Antibody Fv variants against TFB5

The starting design was an antibody Fv directed at general transcription and DNA repair factor IIH subunit TFB5, from Didymosphaeriaceae. All structures and outcomes here were predicted by modelling, and none was checked by experiment.

Target sequence: MVKAVPGVLVKCDPSIKALILNLDKEFGNQYVIEDLGDEEHLLVKNDRIQELKRRVQEEISKRIETKLDEDE

Starting design: VH: QVQLVQSGAEVKKPGSSVKVSCKASGGSSSKLLISWVRQAPGQGLEWMGGILLYSGRTNYAQKFQGRVTITADESSAYMELSSLRSEDTAVYYCATYVESFFGDPEEYWGQGTLVTVSS VL: DIQMTQSPSTLSASVGDRVTITCRASQNIDDNLAWYQQKPGKAPNLLIYKASTLFTGVPSRFSGSGSGTEFTLTISSLQPDDLATYYCQQYYDDLTFGQGTKVEVK

The predicted pose of the binder on its target:
Amino acid sequence: MVKAVPGVLVKCDPSIKALILNLDKEFGNQYVIEDLGDEEHLLVKNDRIQELKRRVQEEISKRIETKLDEDE
Amino acid sequence: QVQLVQSGAEVKKPGSSVKVSCKASGGSSSKLLISWVRQAPGQGLEWMGGILLYSGRTNYAQKFQGRVTITADESSAYMELSSLRSEDTAVYYCATYVESFFGDPEEYWGQGTLVTVSS
Amino acid sequence: DIQMTQSPSTLSASVGDRVTITCRASQNIDDNLAWYQQKPGKAPNLLIYKASTLFTGVPSRFSGSGSGTEFTLTISSLQPDDLATYYCQQYYDDLTFGQGTKVEVK
Repeated sequence: MVKAVPGVLVKCDPSIKALILNLDKEFGNQYVIEDLGDEEHLLVKNDRIQELKRRVQEEISKRIETKLDEDE
Repeated sequence: QVQLVQSGAEVKKPGSSVKVSCKASGGSSSKLLISWVRQAPGQGLEWMGGILLYSGRTNYAQKFQGRVTITADESSAYMELSSLRSEDTAVYYCATYVESFFGDPEEYWGQGTLVTVSS
Repeated sequence: DIQMTQSPSTLSASVGDRVTITCRASQNIDDNLAWYQQKPGKAPNLLIYKASTLFTGVPSRFSGSGSGTEFTLTISSLQPDDLATYYCQQYYDDLTFGQGTKVEVK
């Protein structure tokens, strides 16, 4: 894996990007180095990307569970 | 899909400079992180530095600090190596890597540019 | 900074043999290691990243293992198409490559 600068370029769906930016704010900006100003890319700290993936997965799961409870 | 196309081979004299280009096309080509890697004949791979095309932010390998300058425009990266010596004879590659949050990562390499430094 | 040392430098094996290449880092790099295959006249191809994760489209006979300072690339059954030079590369701090391992078929 070849990196050009501190961090890794991440491509993700716009809804996932929005979620990441919200989580980053919530956790003291410890994940995102730079928002590239588009809908699909972020520069993320290399040593934080696996933790970020985990938190995003957890947040998606919570939102799915909450939606199911409301529909019942 | 991203494609990286590099400029053609160069023959240079010692003491001069060379500038190699790498044009990115397809996909989100203006957002790429472009790395430069070289390989002297019969030798291994050496990372020289890289640039984020969007912002122009750079990082240089310590070995090349002071001799290499990497620049960019919207879709191309440029690597300039100054004060050329015969040991700078190598194939110079540009490459990029893109992480995907829930999909597979992608990696692309240019075709390589031979730079020959001789009298 | 971080030196990557591969062994062996050259390896001869027969088709069907299990081939093992090792890579040592001069300091802990966790799992921030990639393996590349390069054939003459071609750019390198990514095989493995995060020490053990197979890159898309890479045949399953390739596998990687290790963490910290010692890493191994294994080809379970060598094929003629696997004649190449193999490089490890750390991406923990900047980027450095090992010196390469040339694999030849007897």

Residues are numbered sequentially along each chain, without an antibody numbering scheme. Heavy and light denote the binder's chains, and the parent is the best design at the time.

Heavy CDR3 lay along a target strand, where heavy Glu99 made backbone hydrogen bonds with Leu9 and Lys11. Heavy Phe101 and Phe102 rested against hydrophobic residues of the target's helices. Heavy CDR1 and CDR2 covered target Glu34 and Leu36, while the light chain held the target's N-terminus.

Variant 1. Serine went in place of heavy Arg57, which formed a salt bridge with target Glu34, and arginine in place of heavy Asn59, which touched target Val5. With these mutations, predicted binding held steady. The bridge disappeared, and Arg59 lay against target Ala4 and Val5. Either the bridge mattered little or the new contact offset its loss.

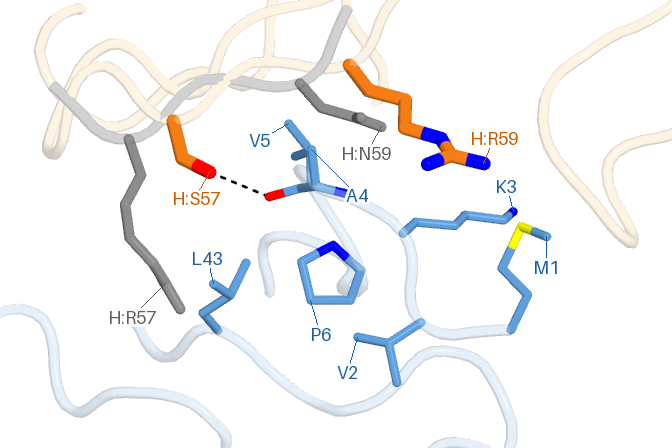
Serine at heavy 57 and arginine at heavy 59 near target Ala4 and Val5, with old side chains gray, new ones orange and target residues blue. In every panel, a dashed line is a polar contact in that particular model; the description keeps to bonds found in a majority of the models.

Variant 2. Threonine went in place of heavy Ser35, which grazed target Val2 to Ala4, and glutamate in place of heavy Ser55, which grazed target Glu34. The model's guess was that binding was unchanged. Thr35 hydrogen-bonded to the backbone of target Lys3 and Ala4, while Glu55 brought a negative charge near Glu34. The effects may have cancelled.

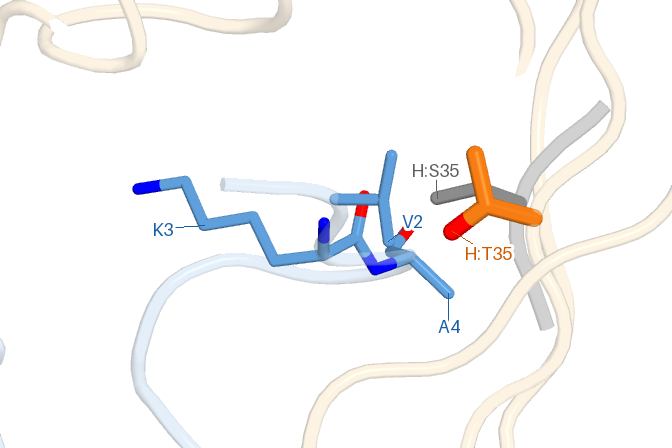
Threonine at heavy 35 with target Val2, Lys3 and Ala4.

Variant 3. Tyrosine went in place of heavy Leu52, at the fringe of target Glu34 and Leu36, and tryptophan in place of light Leu95, which touched target Val2 and Lys3. This variant was predicted to bind less tightly than the parent. The complex could not be modelled reliably. Either larger ring might have crowded the interface.

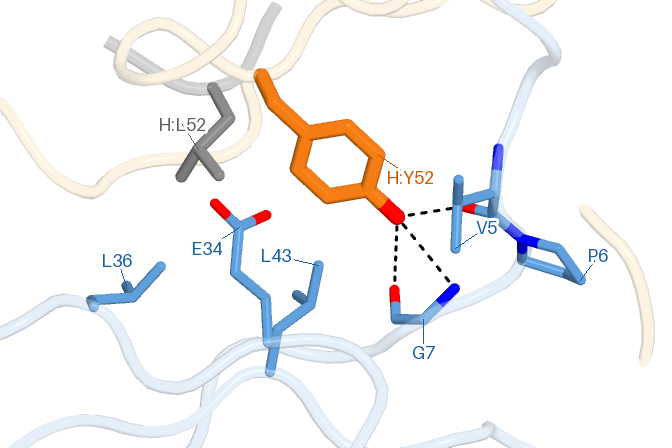
Tyrosine at heavy 52 with target Val5, Glu34 and Leu36.

Variant 4. Tryptophan went in place of heavy Phe101, which sat among target Val10, Ile16, Ile20, Leu52, Lys53 and Val56, and isoleucine in place of light Ala34, which brushed target Met1. Compared with the parent, the pair produced equivalent predicted binding. Trp101 added target Cys12, but the binder shifted and heavy Phe102 lost target Val56 and Ile60. The larger ring apparently fitted at some cost to its neighbour.

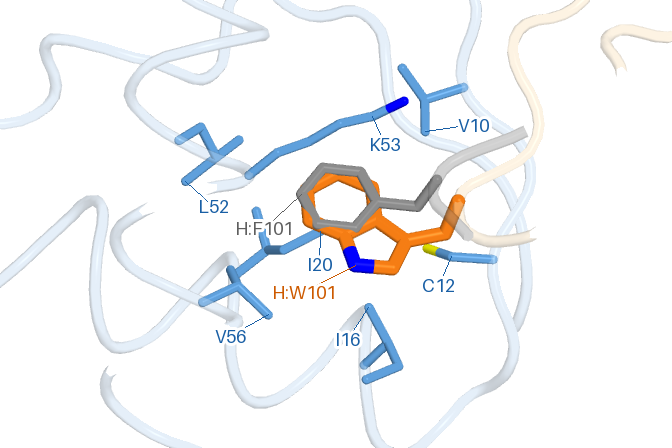
Tryptophan at heavy 101 with target Val10, Cys12, Ile16 and Ile20.

Variant 5. Asparagine went in place of heavy Arg57, the partner of target Glu34, and methionine in place of heavy Glu99, which formed a salt bridge with target Lys53. With both mutations, modelled binding stayed level. Both bridges were lost, though Met99 kept the backbone bonds. The binder shifted and heavy Glu106 paired with target Lys11, perhaps compensating.

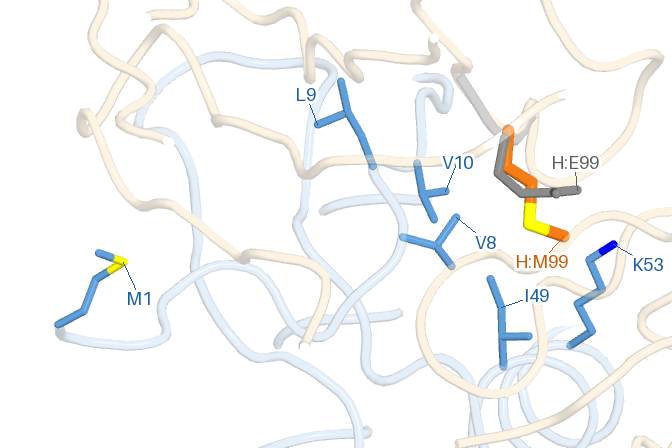
Methionine at heavy 99 with target Val8, Val10 and Lys53.

Variant 6. Aspartate went in place of heavy Phe101, in the hydrophobic pocket around target Ile20, and tyrosine in place of light Leu95, beside target Val2 and Lys3. The prediction was that this weakened binding. No dependable arrangement emerged. Burying a charge would be costly, but this variant also shared an aromatic residue at light 95 with variant 3, so either mutation could have been responsible.

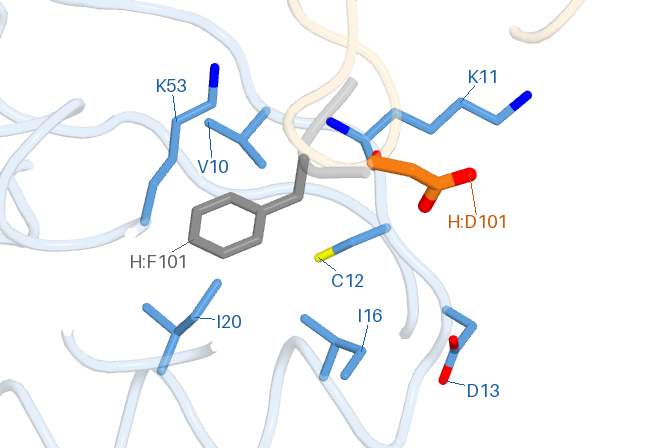
Aspartate at heavy 101 with target Val10, Ile16 and Ile20.

Variant 7. Valine went in place of heavy Phe102, which lay across target Ile16, Val56, Gln57 and Ile60. The variant was expected to bind about as tightly as the parent. Val102 made no lasting contact, and heavy Phe101 lost target Ile16. The ring evidently contributed less than its contacts suggested.

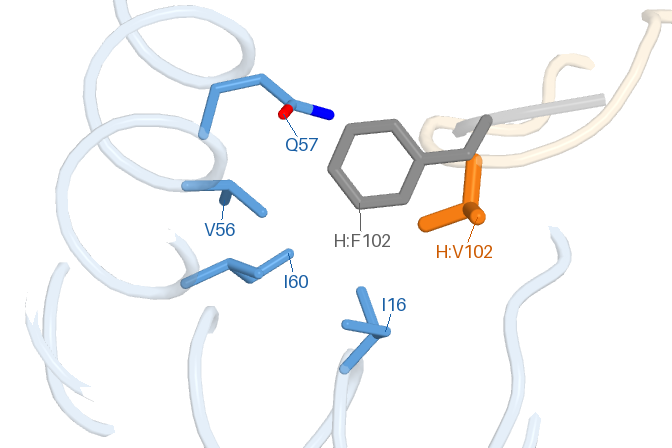
Valine at heavy 102 with target Ile16, Val56, Gln57 and Ile60.

Variant 8. The only mutation was serine in place of heavy Arg57, the partner of target Glu34. Relative to the parent, it gave equivalent computed binding. Ser57 merely brushed target Val5. With no second mutation to compensate, the bridge looked dispensable, perhaps because water competes well for surface charges.

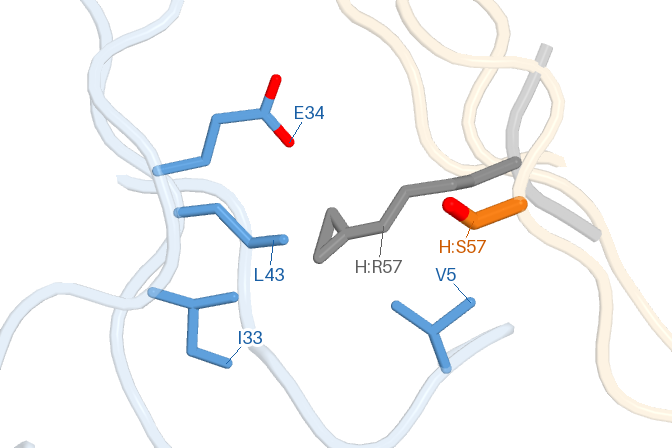
Serine at heavy 57 with target Val5 and Glu34.

Variant 9. Isoleucine went in place of heavy Tyr54, which rested on target Leu36. With this mutation, predicted binding held steady. Ile54 kept the contact, suggesting that it needed no aromatic ring. The starting design remained the parent.

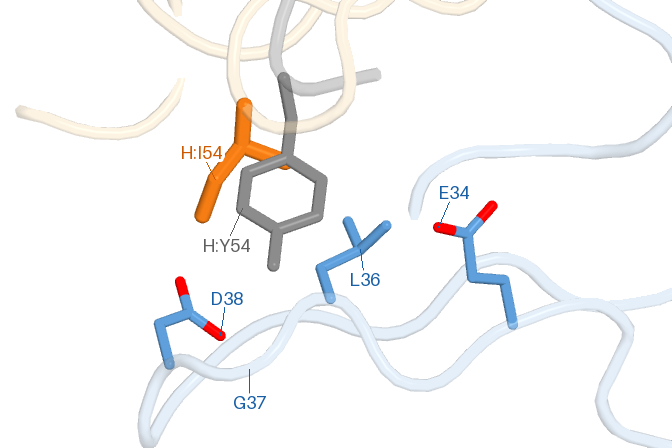
Isoleucine at heavy 54 with target Glu34 and Leu36.

Variant 10. Arginine went in place of heavy Ser100, which grazed target Lys11 and Lys53, and isoleucine in place of heavy Phe101, in the hydrophobic pocket. The model indicated that the pair greatly strengthened binding, and both mutations were carried forward. Ile101 retained target Val10, Ile16, Ile20 and Val56. The backbone bond from position 101 to target Lys11 gave way to bonds from the backbone of Arg100 to target Lys53 and of Ile101 to target Gln57. Better seating against that helix may have outweighed the like charges of Arg100 and Lys11, though neither mutation was tried alone.

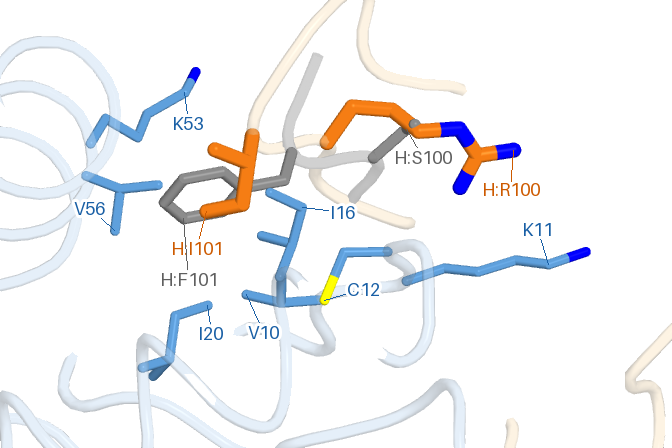
Arginine at heavy 100 and isoleucine at heavy 101 with target Lys11, Ile20, Lys53 and Val56.

Variant 11. Histidine went in place of heavy Tyr54, which now also hydrogen-bonded to the backbone of target Leu36, and tyrosine in place of heavy Arg57, still paired with target Glu34. This variant was modelled as binding about as tightly as its parent. His54 stayed against Leu36, but the hydrogen bond and bridge were lost. This edge again seemed tolerant.

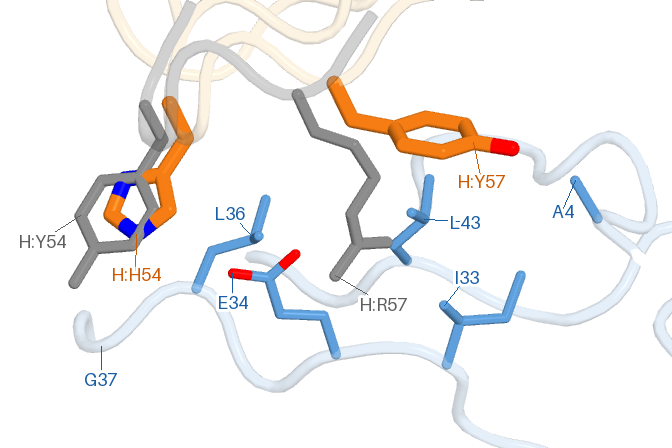
Histidine at heavy 54 and tyrosine at heavy 57 with target Ala4, Glu34 and Leu36.

Variant 12. Asparagine went in place of heavy Ser55, which had no stable contact, and valine in place of heavy Glu99, the partner of target Lys53. Compared with the parent, they produced looser predicted binding. Asn55 gained a hydrogen bond to target Glu34. Val99 kept the backbone bonds but lost Lys53, the likelier cause, although methionine had been tolerated there in the starting design.

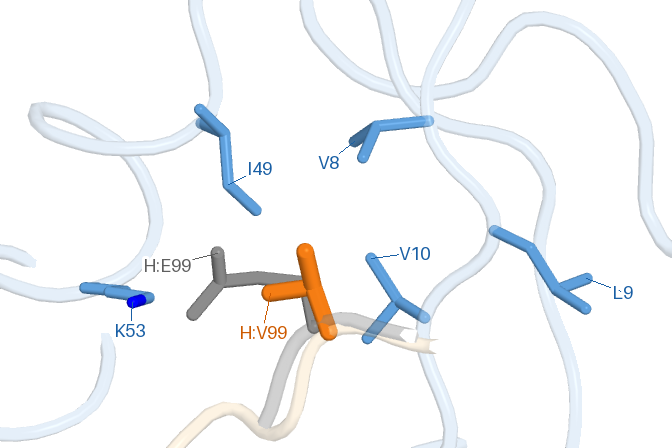
Valine at heavy 99 with target Val8, Val10, Ile49 and Lys53.

Variant 13. Lysine went in place of heavy Tyr97, which touched target Val8, and glutamine in place of light Asp94, which had no stable contact. With these mutations, computed binding weakened. Neither new residue engaged the target. Losing the ring against Val8 was a plausible cause, but the light mutation could not be excluded.

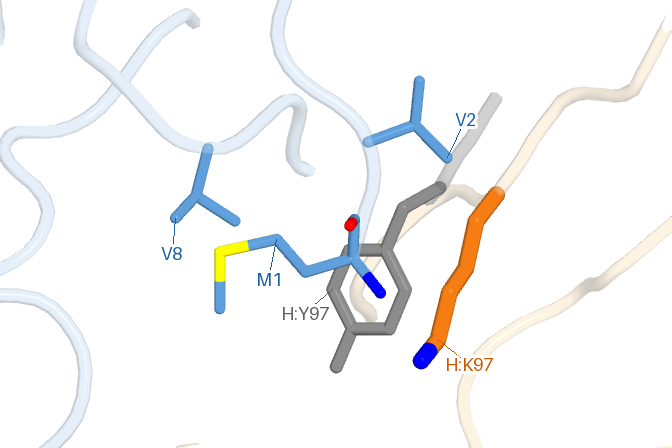
Lysine at heavy 97 with target Met1, Val2 and Val8.

Variant 14. Leucine went in place of heavy Ile101, in the pocket, and asparagine in place of light Tyr91, which now only grazed target Asn46. The model's estimate was that binding weakened. Leu101 lost target Ile16, and the loop's backbone bonds to target Lys53 and Gln57 both vanished, while Asn91 made only glancing contacts. Isoleucine's branching near the backbone may have helped seat the loop.

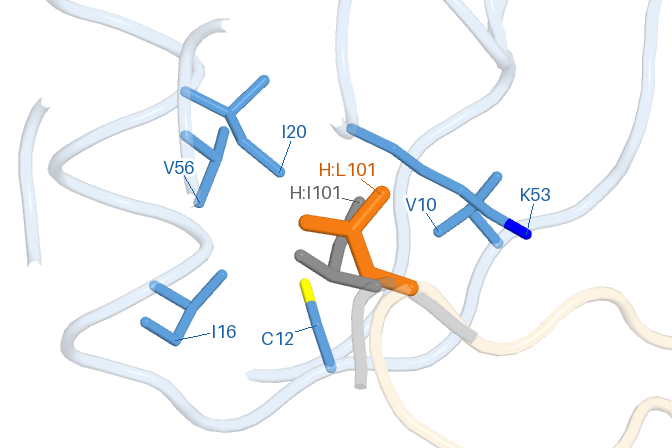
Leucine at heavy 101 with target Val10, Ile16, Ile20 and Val56.

Variant 15. Isoleucine went in place of heavy Val98, which brushed target Leu9 and Lys11, and asparagine in place of light Asp30, which had no stable contact. The variant was predicted to bind more tightly and became the parent. The contacts were essentially unchanged and did not explain the gain.

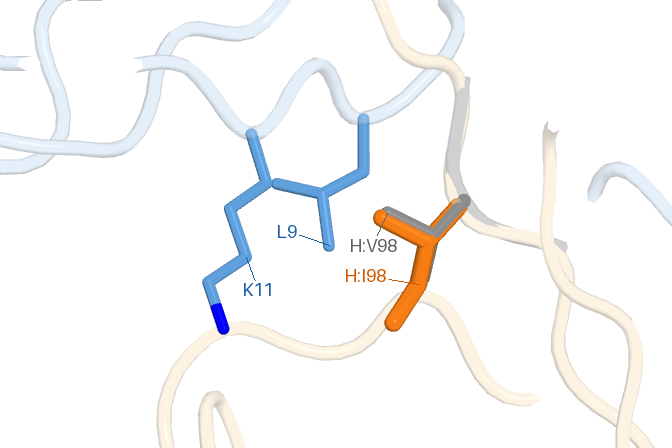
Isoleucine at heavy 98 with target Leu9 and Lys11.

Variant 16. Valine returned in place of heavy Ile98, beside target Leu9 and Lys11, and leucine went in place of heavy Glu99, still paired with target Lys53. Against the parent, this produced much looser predicted binding. Leu99 kept the backbone bonds and hydrophobic contacts but lost the bridge, and heavy Ser28 lost target His41. As in variant 12, the bridge seemed important once the loop carried Arg100 and Ile101, though the reversion may have contributed.

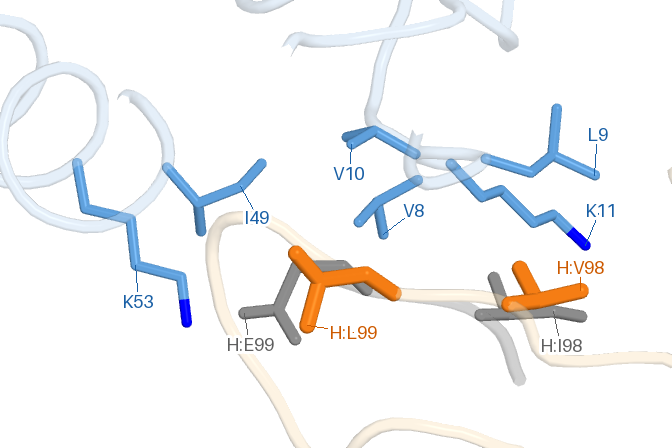
Valine at heavy 98 and leucine at heavy 99 with target Leu9, Val10, Lys11 and Lys53.

Variant 17. Valine went in place of light Leu95, which touched target Val2 and Lys3. With this mutation, predicted binding improved, and it was kept. Val95 touched only Lys3, but heavy Ser35 gained contact with target Ala4, and light Tyr36 gained a hydrogen bond to the Val2 backbone. The smaller side chain probably let the N-terminus settle between the chains, consistent with the results for aromatic residues here.

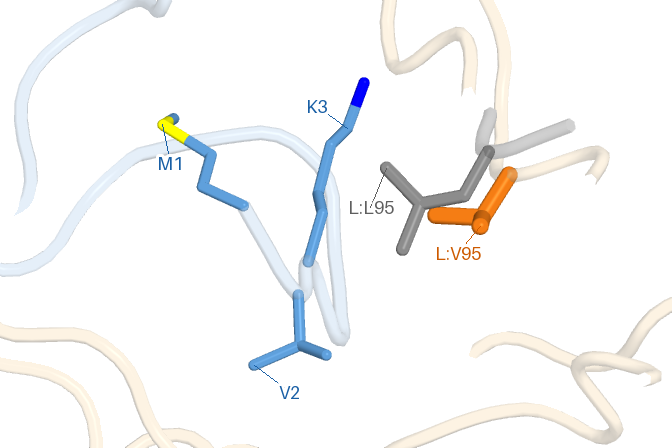
Valine at light 95 with target Met1, Val2 and Lys3.

Variant 18. Asparagine went in place of heavy Ser35, which touched target Ala4 and hydrogen-bonded to the target Lys3 backbone, and glutamine in place of light Asp94, which grazed Lys3. The prediction was that binding weakened. Asn35 made no lasting contact, and heavy Trp47 also lost its bond to Lys3. Asparagine may have disturbed the N-terminus, although Gln94, shared with variant 13, remained a possible cause.

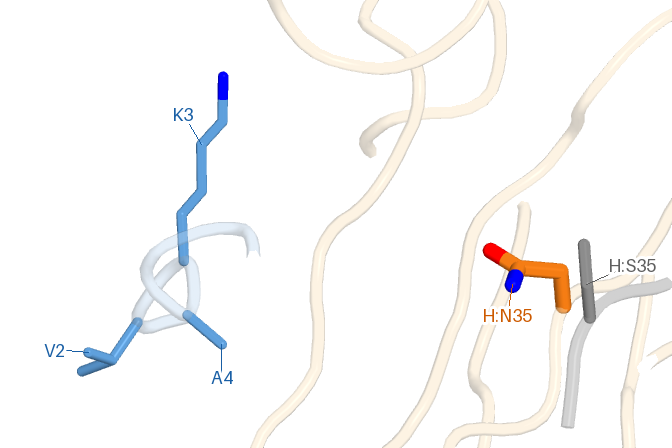
Asparagine at heavy 35 with target Val2, Lys3 and Ala4.

The best design was variant 17, carrying heavy Ile98, Arg100 and Ile101 with light Asn30 and Val95. Its interface was modelled with confidence, and it was predicted to bind far more tightly than the start.

Final design: VH: QVQLVQSGAEVKKPGSSVKVSCKASGGSSSKLLISWVRQAPGQGLEWMGGILLYSGRTNYAQKFQGRVTITADESSAYMELSSLRSEDTAVYYCATYIERIFGDPEEYWGQGTLVTVSS VL: DIQMTQSPSTLSASVGDRVTITCRASQNINDNLAWYQQKPGKAPNLLIYKASTLFTGVPSRFSGSGSGTEFTLTISSLQPDDLATYYCQQYYDDVTFGQGTKVEVK

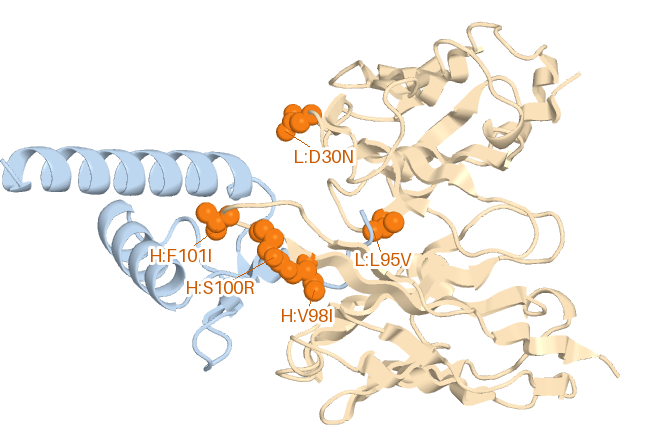
The final complex, with the target pale blue, the binder pale orange and side chains that differ from the start as orange spheres.

The predictions favored a heavy CDR3 that paired with the target's strand at Leu9 and Lys11 while hydrogen-bonding to helix residues Lys53 and Gln57. The largest gain came from heavy Arg100 together with Ile101, whose branched side chain occupied the hydrophobic pocket. That loop appeared to need glutamate at heavy 99, facing target Lys53, and did best with tyrosine at heavy 97, against target Val8. Heavy Ile98 and light Asn30 helped as a pair, for reasons unknown.

Around the target's N-terminus, the predictions favored room and backbone hydrogen bonds, with valine at light 95 and a small hydroxyl side chain at heavy 35. Heavy 54 and 57 tolerated change, as did heavy 102 in the starting design. On evidence from paired mutations, the main choices to avoid were aromatic residues at light 95, aspartate or leucine at heavy 101, lysine at heavy 97, asparagine at heavy 35, glutamine at light 94, and hydrophobic replacements for heavy Glu99 in the improved loop.